# A minibinder meets the interleukin-1 receptor

Our target is an Ig-like C2-type domain of human interleukin-1 receptor type 1: PVIVSPANETMEVDLGSQIQLICNVTGQLSDIAYWKWNGSVIDEDDPVLGEDYYSVENPANKRRSTLITVLNISEIESRFYKHPFTCFAKNTHGIDAAYIQLI

We start from this 80-residue minibinder: NHSKSLFKGPADQALQRRLLAAIQEAIVPVLQVRYFARAQADALERSGGSKALIRMFRRIDRIGKQIDLRLRRLARRVEA

Folding the sequences together gives this model.
């Protein structure tokens, strides 16, 4: 699968603000898209770092379906500037990655 | 265990890091099954599909949640 966005970029954000990081992937519904921060897969039960997953099958070409994972950051903390948030898109044949470094 | 940490010294700490990485990698295929099941259940709901199939996919997602929680609990014990 292929990450359409983000494109290894930086993002200016203020401490304490609420943001969403959106990862848009083209692939098959059997592929996976997910976020990591500081070596760990985001915990959906984390009080600050939530993740929502959405997918839409393309009936004309199932290999060009859309996978979206949204990392919801309810409050930017100083620690979030220390490591990038990295989106991964993976199947049995390969992996793609793209990061957002907060500044 | 008397000690707060089982992983003493460089060799043990290297083993700890490898174990934590392996546990994190195991979470990914669980998410993959859960996300697939959600997608199928959501699609069936939109099309008015089989309620039995919808229930099966929702159950798969719930079971996957339990596995995810167990893996994360294990990782916390390894870190401690």
């Amino acid at each position: 699968p292929v990450i359409v966005s983000p494109a290894n970029e930086t993002m200016e954000v203020d401490l304490g603000s609420q943001i969403q990081l959106i990862c848009n992937v083209t692939g098959q519904l059997s592929d996976i898209a997910y976020w990591k921060w500081n070596g760990s897969v985001i915990d959906e039960d984390d009080p600050v770092l939530g993740e929502d997953y959405y997918s839409v099958e393309n009936p004309a070409n199932k290999r060009r379906s859309t996978l979206i994972t949204v990392l919801n950051i309810s409050e930017i903390e100083s620690r979030f500037y220390k490591h990038p948030f990295t989106c991964f898109a993976k199947n049995t044949h390969g992996i793609d990655a793209a990061y957002i470094q907060l500044i | 265990n008397h000690s707060k940490s089982l992983f003493k010294g460089p060799a043990d700490q290297a083993l700890q890091r490898r174990l934590l990485a392996a546990i994190q990698e195991a979470i990914v295929p669980v998410l993959q099954v859960r996300y697939f099941a959600r997608a199928q259940a959501d699609a069936l709901e939109r099309s008015g599909g089989s309620k039995a199939l919808i229930r099966m996919f929702r159950r798969i997602d719930r079971i996957g949640k339990q596995i995810d929680l167990r893996l994360r609990r294990l990782a916390r014990r390894v870190e401690a």

The site spans strands and loops. The target's strands present Ile32, Tyr34 and Tyr53, along with Lys36 and Lys90, while one loop runs through Val41 into the acidic stretch Asp43, Glu44 and Asp45. The binder meets this surface with its second and third helices.

All the structures and binding outcomes I describe are computed, not measured. Each round alters the parent sequence, meaning the best design so far.

## The strand face and the acidic loop

We begin with V28E, in helix 2, where the binder's Val28 rests against target Tyr34. Binding-wise, the variant is predicted to be severely impaired. The model finds no convincing way to dock it, perhaps because a carboxylate is costly to bury against an aromatic ring.

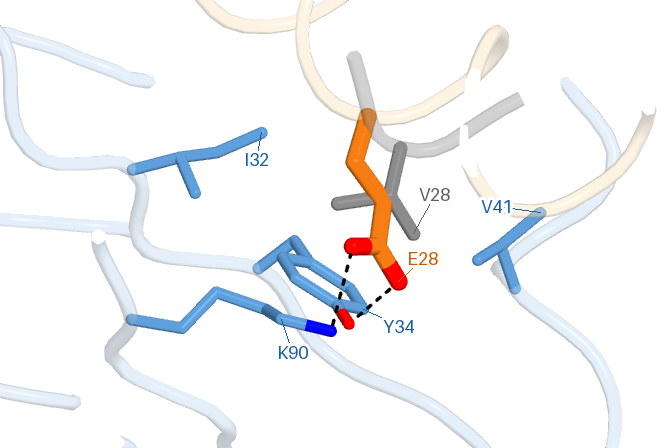
V28E, with the old side chain in gray, the new one in orange, and target Ile32, Tyr34, Val41 and Lys90 in blue. In every panel, a dashed line is a polar contact in that particular model; only those that persist from model to model count as bonds in the text.

Round two pairs I27R with L69Q. Binder Ile27 lies against target Val41, while Leu69 only grazes target Asp45. Following these replacements, the complex shows about the same predicted binding. Arg27 keeps the Val41 packing, hydrogen-bonds to that backbone and forms a salt bridge with target Asp43; Gln69 makes no lasting contact. Other contacts rearrange, possibly offsetting the gains, and we keep the parent sequence.

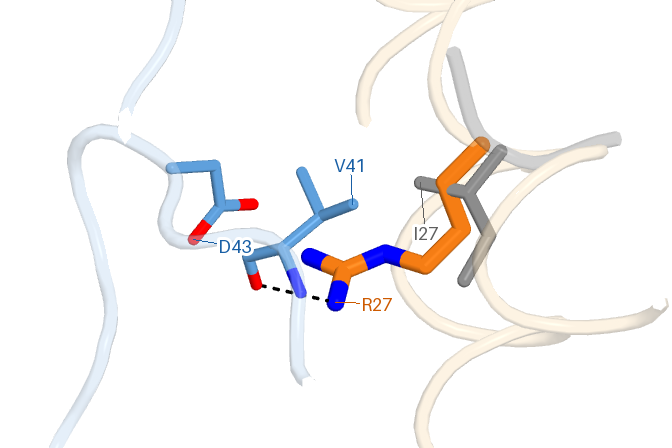
I27R beside target Val41 and Asp43.

Now take I27R with R72K. Binder Ile27 again starts on target Val41, while Arg72 touches target Asp43 and hydrogen-bonds to the backbone of Val41 and Ile42. Our model estimates that the pair boosts binding, so both enter the parent sequence.

Arg27 makes the same contacts as last round, and Lys72 trades the backbone bonds for a salt bridge to Asp43. Elsewhere, binder Tyr35 gains a hydrogen bond to target Glu51, and binder Lys65 lets go of target Glu44. Better charge pairing around Asp43 is a plausible reason, though we cannot credit either replacement alone.

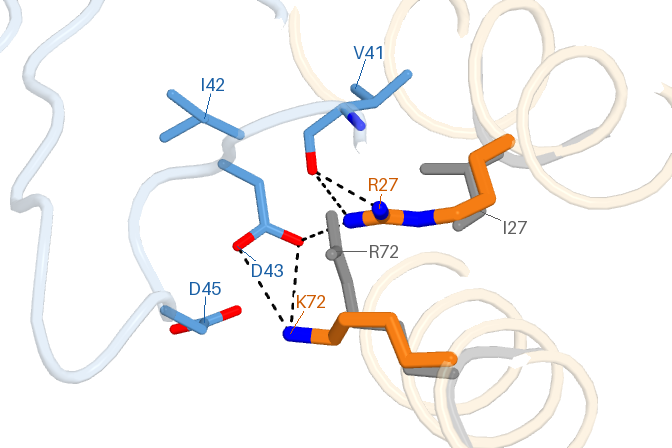
I27R and R72K with target Val41, Ile42, Asp43 and Asp45.

Next comes R38W, at a binder arginine that forms a salt bridge with target Glu44. In binding terms, the variant is predicted to be much weaker. No reliable arrangement of the complex emerges. Tryptophan removes the charge and adds a bulky ring, and either could be the trouble.

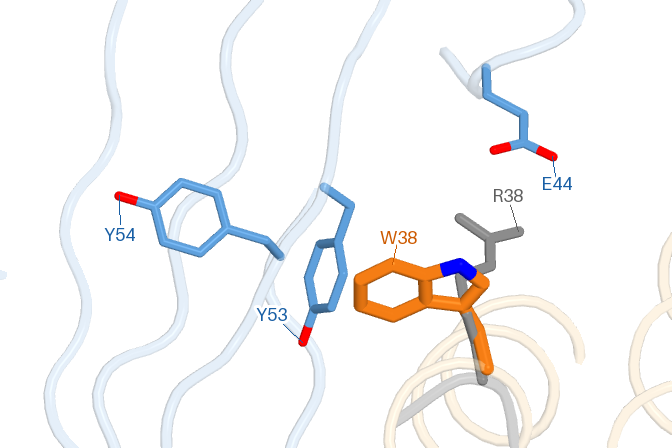
R38W laid onto the earlier design's pose, with target Glu44, Tyr53 and Tyr54.

Round five combines V28M and F36D. Binder Val28 sits on target Tyr34, and Phe36 covers target Leu29 and Ser30. Following the two replacements, modelled binding falls sharply, and the binder's placement becomes uncertain. Methionine may crowd its spot, or aspartate may be a poor neighbour for Leu29; this round cannot separate them.

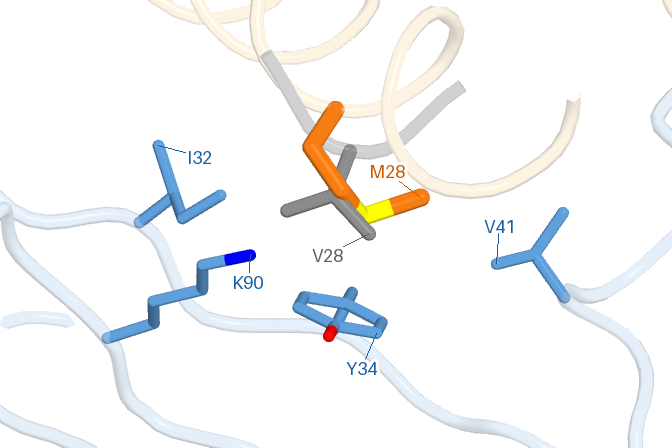
V28M amid target Ile32, Tyr34, Val41 and Lys90.

With R38K, we return to the binder arginine paired with target Glu44. Our model estimates that this diminishes binding. Lys38 still makes the salt bridge, so the contacts alone don't explain the loss. Since tryptophan fares worse still, my reading is that charge helps and that arginine's reach or shape adds something more.

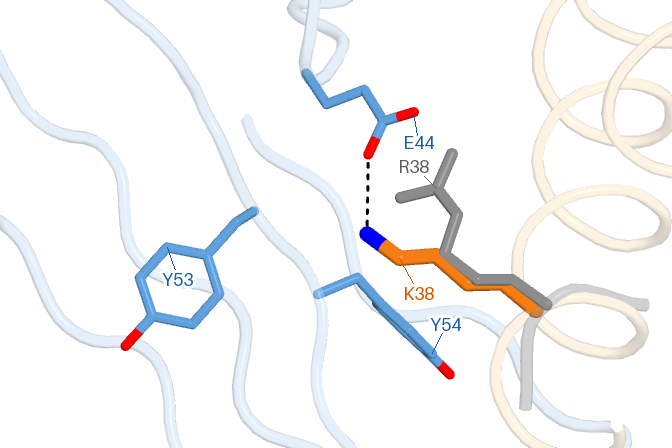
R38K near target Glu44, Tyr53 and Tyr54.

What about L31I together with K72R? Binder Leu31 leans on target Asp43, and Lys72 pairs with that residue's charge. Binding-wise, the variant is predicted to be greatly impaired, with no trustworthy docked structure. Earlier designs accommodate Arg72, so I suspect isoleucine, which branches close to the helix backbone, but its effect is not isolated.

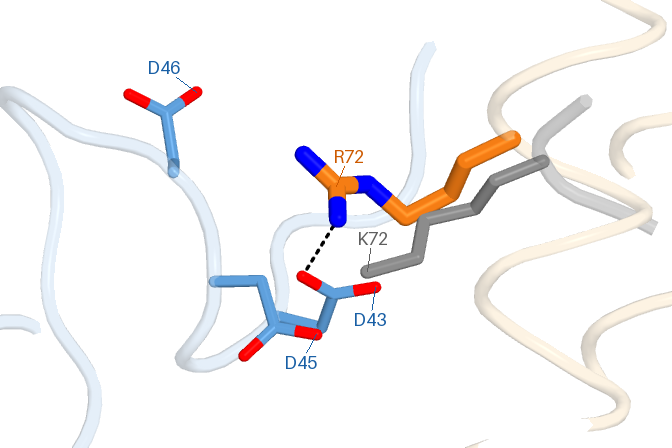
K72R with target Asp43, Asp45 and Asp46.

Round eight is E25L. The binder's Glu25 forms salt bridges with target Lys36 and Lys90. Following E25L, the complex shows far poorer computed binding. The model cannot place the binder with confidence, presumably because leucine offers those lysines no countercharge.

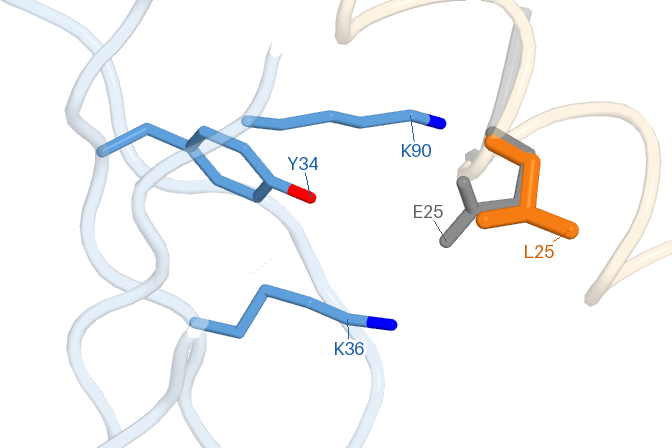
E25L laid onto the earlier design's pose, with target Tyr34, Lys36 and Lys90.

## Helix 3 and the surroundings of target Asp43

We move to D68N. The binder's Asp68 lies near target Asp43, which is also negative. Our model estimates that the replacement strengthens binding, and it joins the parent sequence. Asn68 hydrogen-bonds to Asp43. The likely explanation is that an amide of nearly the same size removes repulsion and supplies a hydrogen-bond donor.

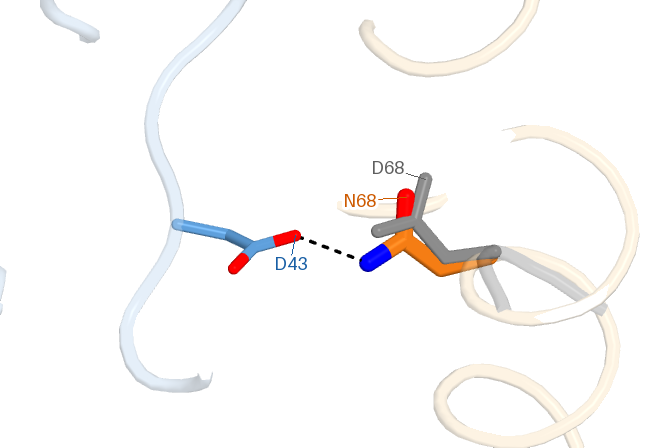
D68N next to target Asp43.

Earlier in that helix, M56L replaces a methionine with no stable target contact. As for binding, the variant is predicted to be essentially unchanged. Leucine doesn't engage the target either, and Met56 stays.

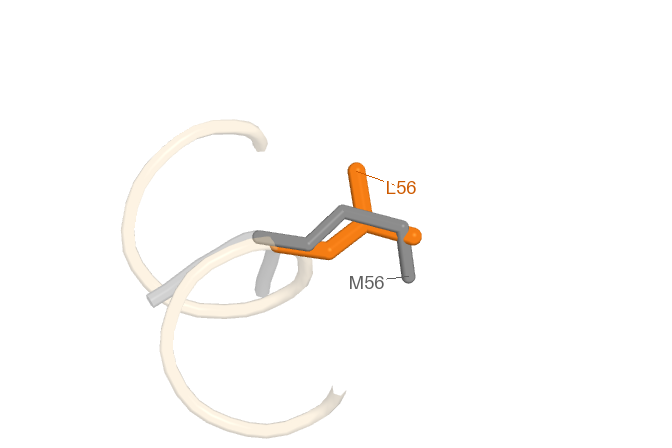
M56L, with no target residue close enough to draw.

Round eleven is R27H. Binder Arg27 holds target Val41 through packing and a backbone hydrogen bond, and bridges to Asp43. Following R27H, the complex shows a large loss of predicted binding.

His27 still touches Val41, but loses the backbone bond and offers Asp43 a hydrogen bond in place of the salt bridge. Binder Lys65 and Leu69 settle against target Asp45, while binder Glu25 loses its bridge to target Lys36. Target Asp43 also loses the Asn68 hydrogen bond and the Lys72 packing. Histidine, shorter and mostly neutral, may shift how the whole binder sits.

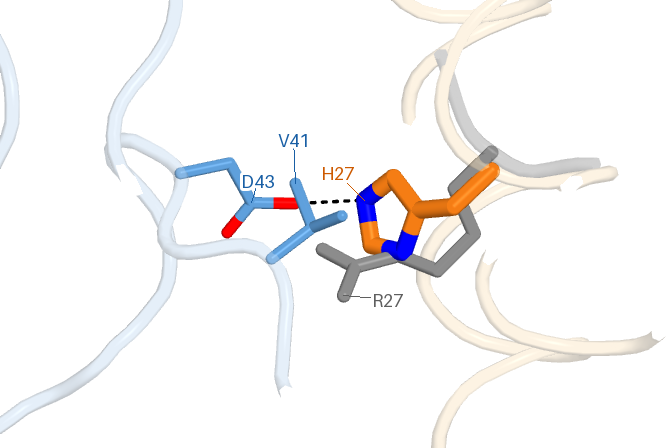
R27H beside target Val41 and Asp43.

## From the periphery back to the strand face

Now M56L returns alongside F57L; neither original binder residue consistently touches the target. Our model estimates that the pair leaves binding about where it was. Both leucines also stay out of the interface, which probably explains it, and neither is kept.

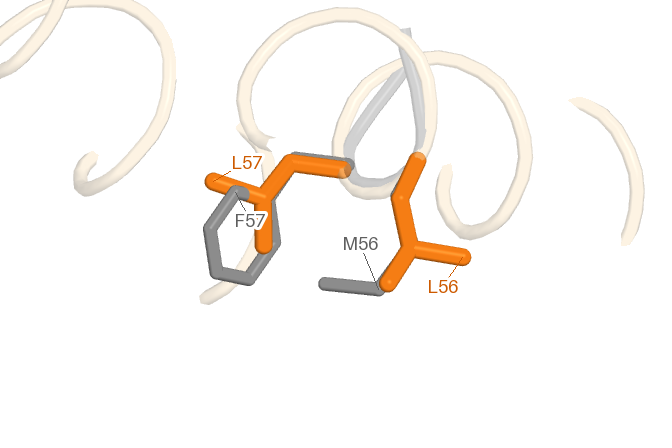
M56L and F57L, with no target residue near enough to show.

D61E lengthens an acidic side chain in helix 3 that has no regular partner on the target. Binding-wise, the variant is predicted to be about the same. Glu61 finds no partner either. Binder Tyr35 and Leu69 gain packing on target Glu44 and Asp45, respectively, while binder Lys65 loses its bridge to Asp45. These shifts may be minor or may cancel, and Asp61 stays.

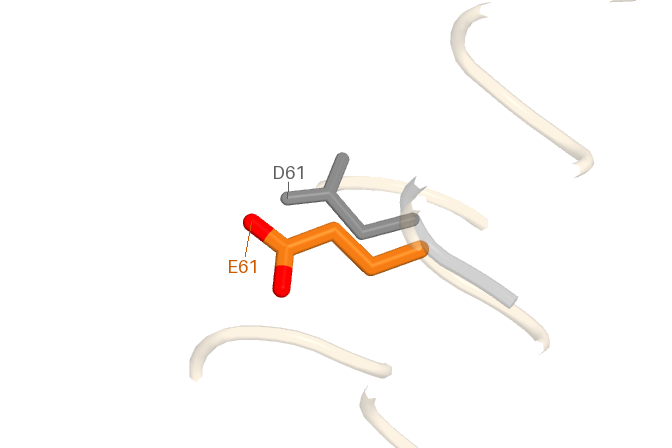
D61E, with no target residue in drawing range.

Round fourteen brings H2N in helix 1 and R18A in helix 2, both at positions without sustained target contact. Following these replacements, the complex shows little change in expected binding. The new residues appear just as uninvolved, and the parent sequence stands.

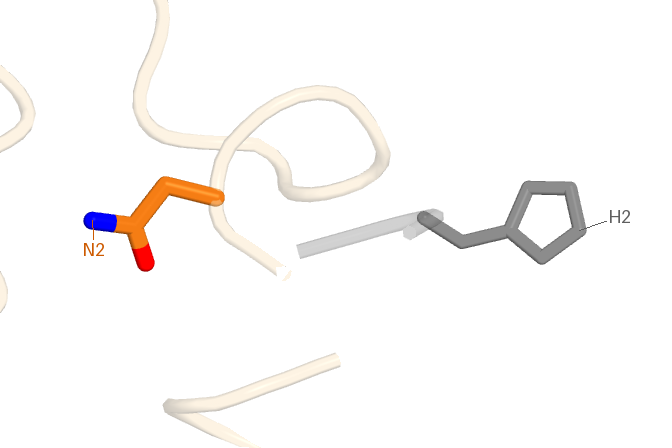
H2N, with the old binder laid onto the new pose and no target residue close enough to draw.

Then we have R73A, at a binder arginine that neighbours Lys72 but has no firm target contact. Our model estimates no real change in binding. Ala73 likewise makes no contact and is not adopted. Positive charge seems to count for little without a partner.

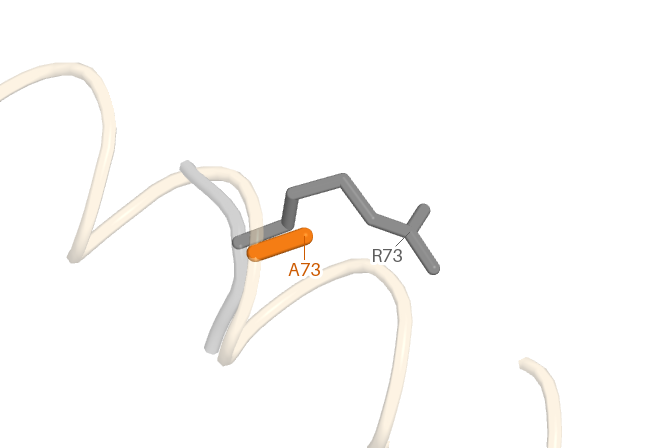
R73A, with no target residue near enough to show.

G64A adds a methyl group in helix 3, where the glycine has no persistent contact with the target. On binding, the variant is predicted to roughly match the parent sequence. Ala64 stays off the target, and the bridge from binder Lys65 to target Asp45 disappears. Alanine generally suits helices better, but no benefit shows here, so Gly64 remains.

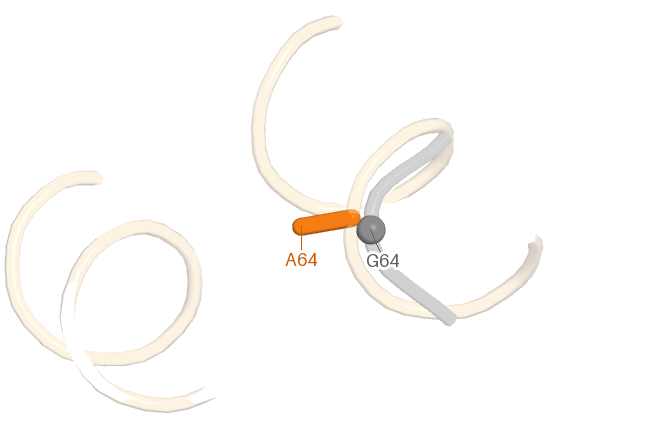
G64A, with no target residue in drawing range.

V28Y takes us back to the binder valine resting on target Tyr34. Following V28Y, the complex shows weaker predicted binding. Tyr28 reaches target Ile32 and Lys90 as well as Tyr34, so broader contact is no guarantee of a better fit. Taken with the glutamate and, less cleanly, the methionine, this suggests a spot suited to a compact nonpolar side chain. We keep valine.

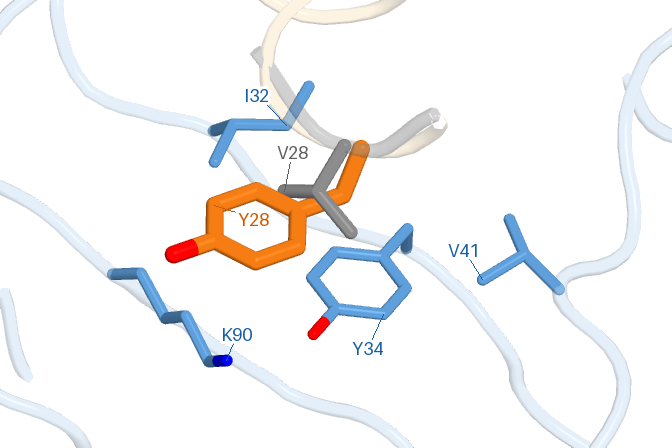
V28Y amid target Ile32, Tyr34, Val41 and Lys90.

## The interface as a whole

The best design carries I27R, D68N and R72K, and is predicted to bind far better than the start, with a confidently modelled interface: NHSKSLFKGPADQALQRRLLAAIQEARVPVLQVRYFARAQADALERSGGSKALIRMFRRIDRIGKQINLRLKRLARRVEA

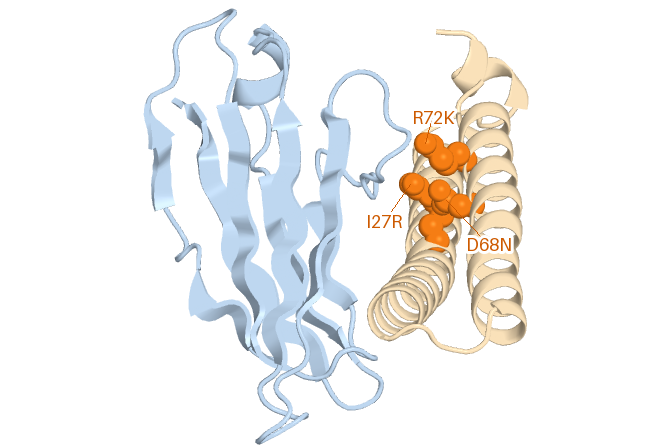
The final complex, with the target in pale blue, the binder in pale orange and side chains that differ from the start as orange spheres.

So what does this target want? Along its strands, the predictions favor a small hydrophobic residue at binder position 28, against target Tyr34, and an acid at position 25, facing target Lys36 and Lys90. Binder Gln24, Gln32, Arg34, Tyr35 and Phe36 extend the contact along helix 2, though none is tested alone.

At the acidic loop, they favor positive charges and neutral hydrogen-bond donors: binder Arg38 for target Glu44, and the combination of Arg27, Asn68 and Lys72 around target Asp43, with binder Leu31 probably best left alone. The bridge from binder Lys65 to target Asp45 looks dispensable, and the replacements away from the interface make little difference.

The predictions argue against charge or bulk at position 28, giving up the acid at 25, histidine at 27, and lysine or tryptophan at 38. And where a binder acid faces target Asp43, they favor turning it into an amide.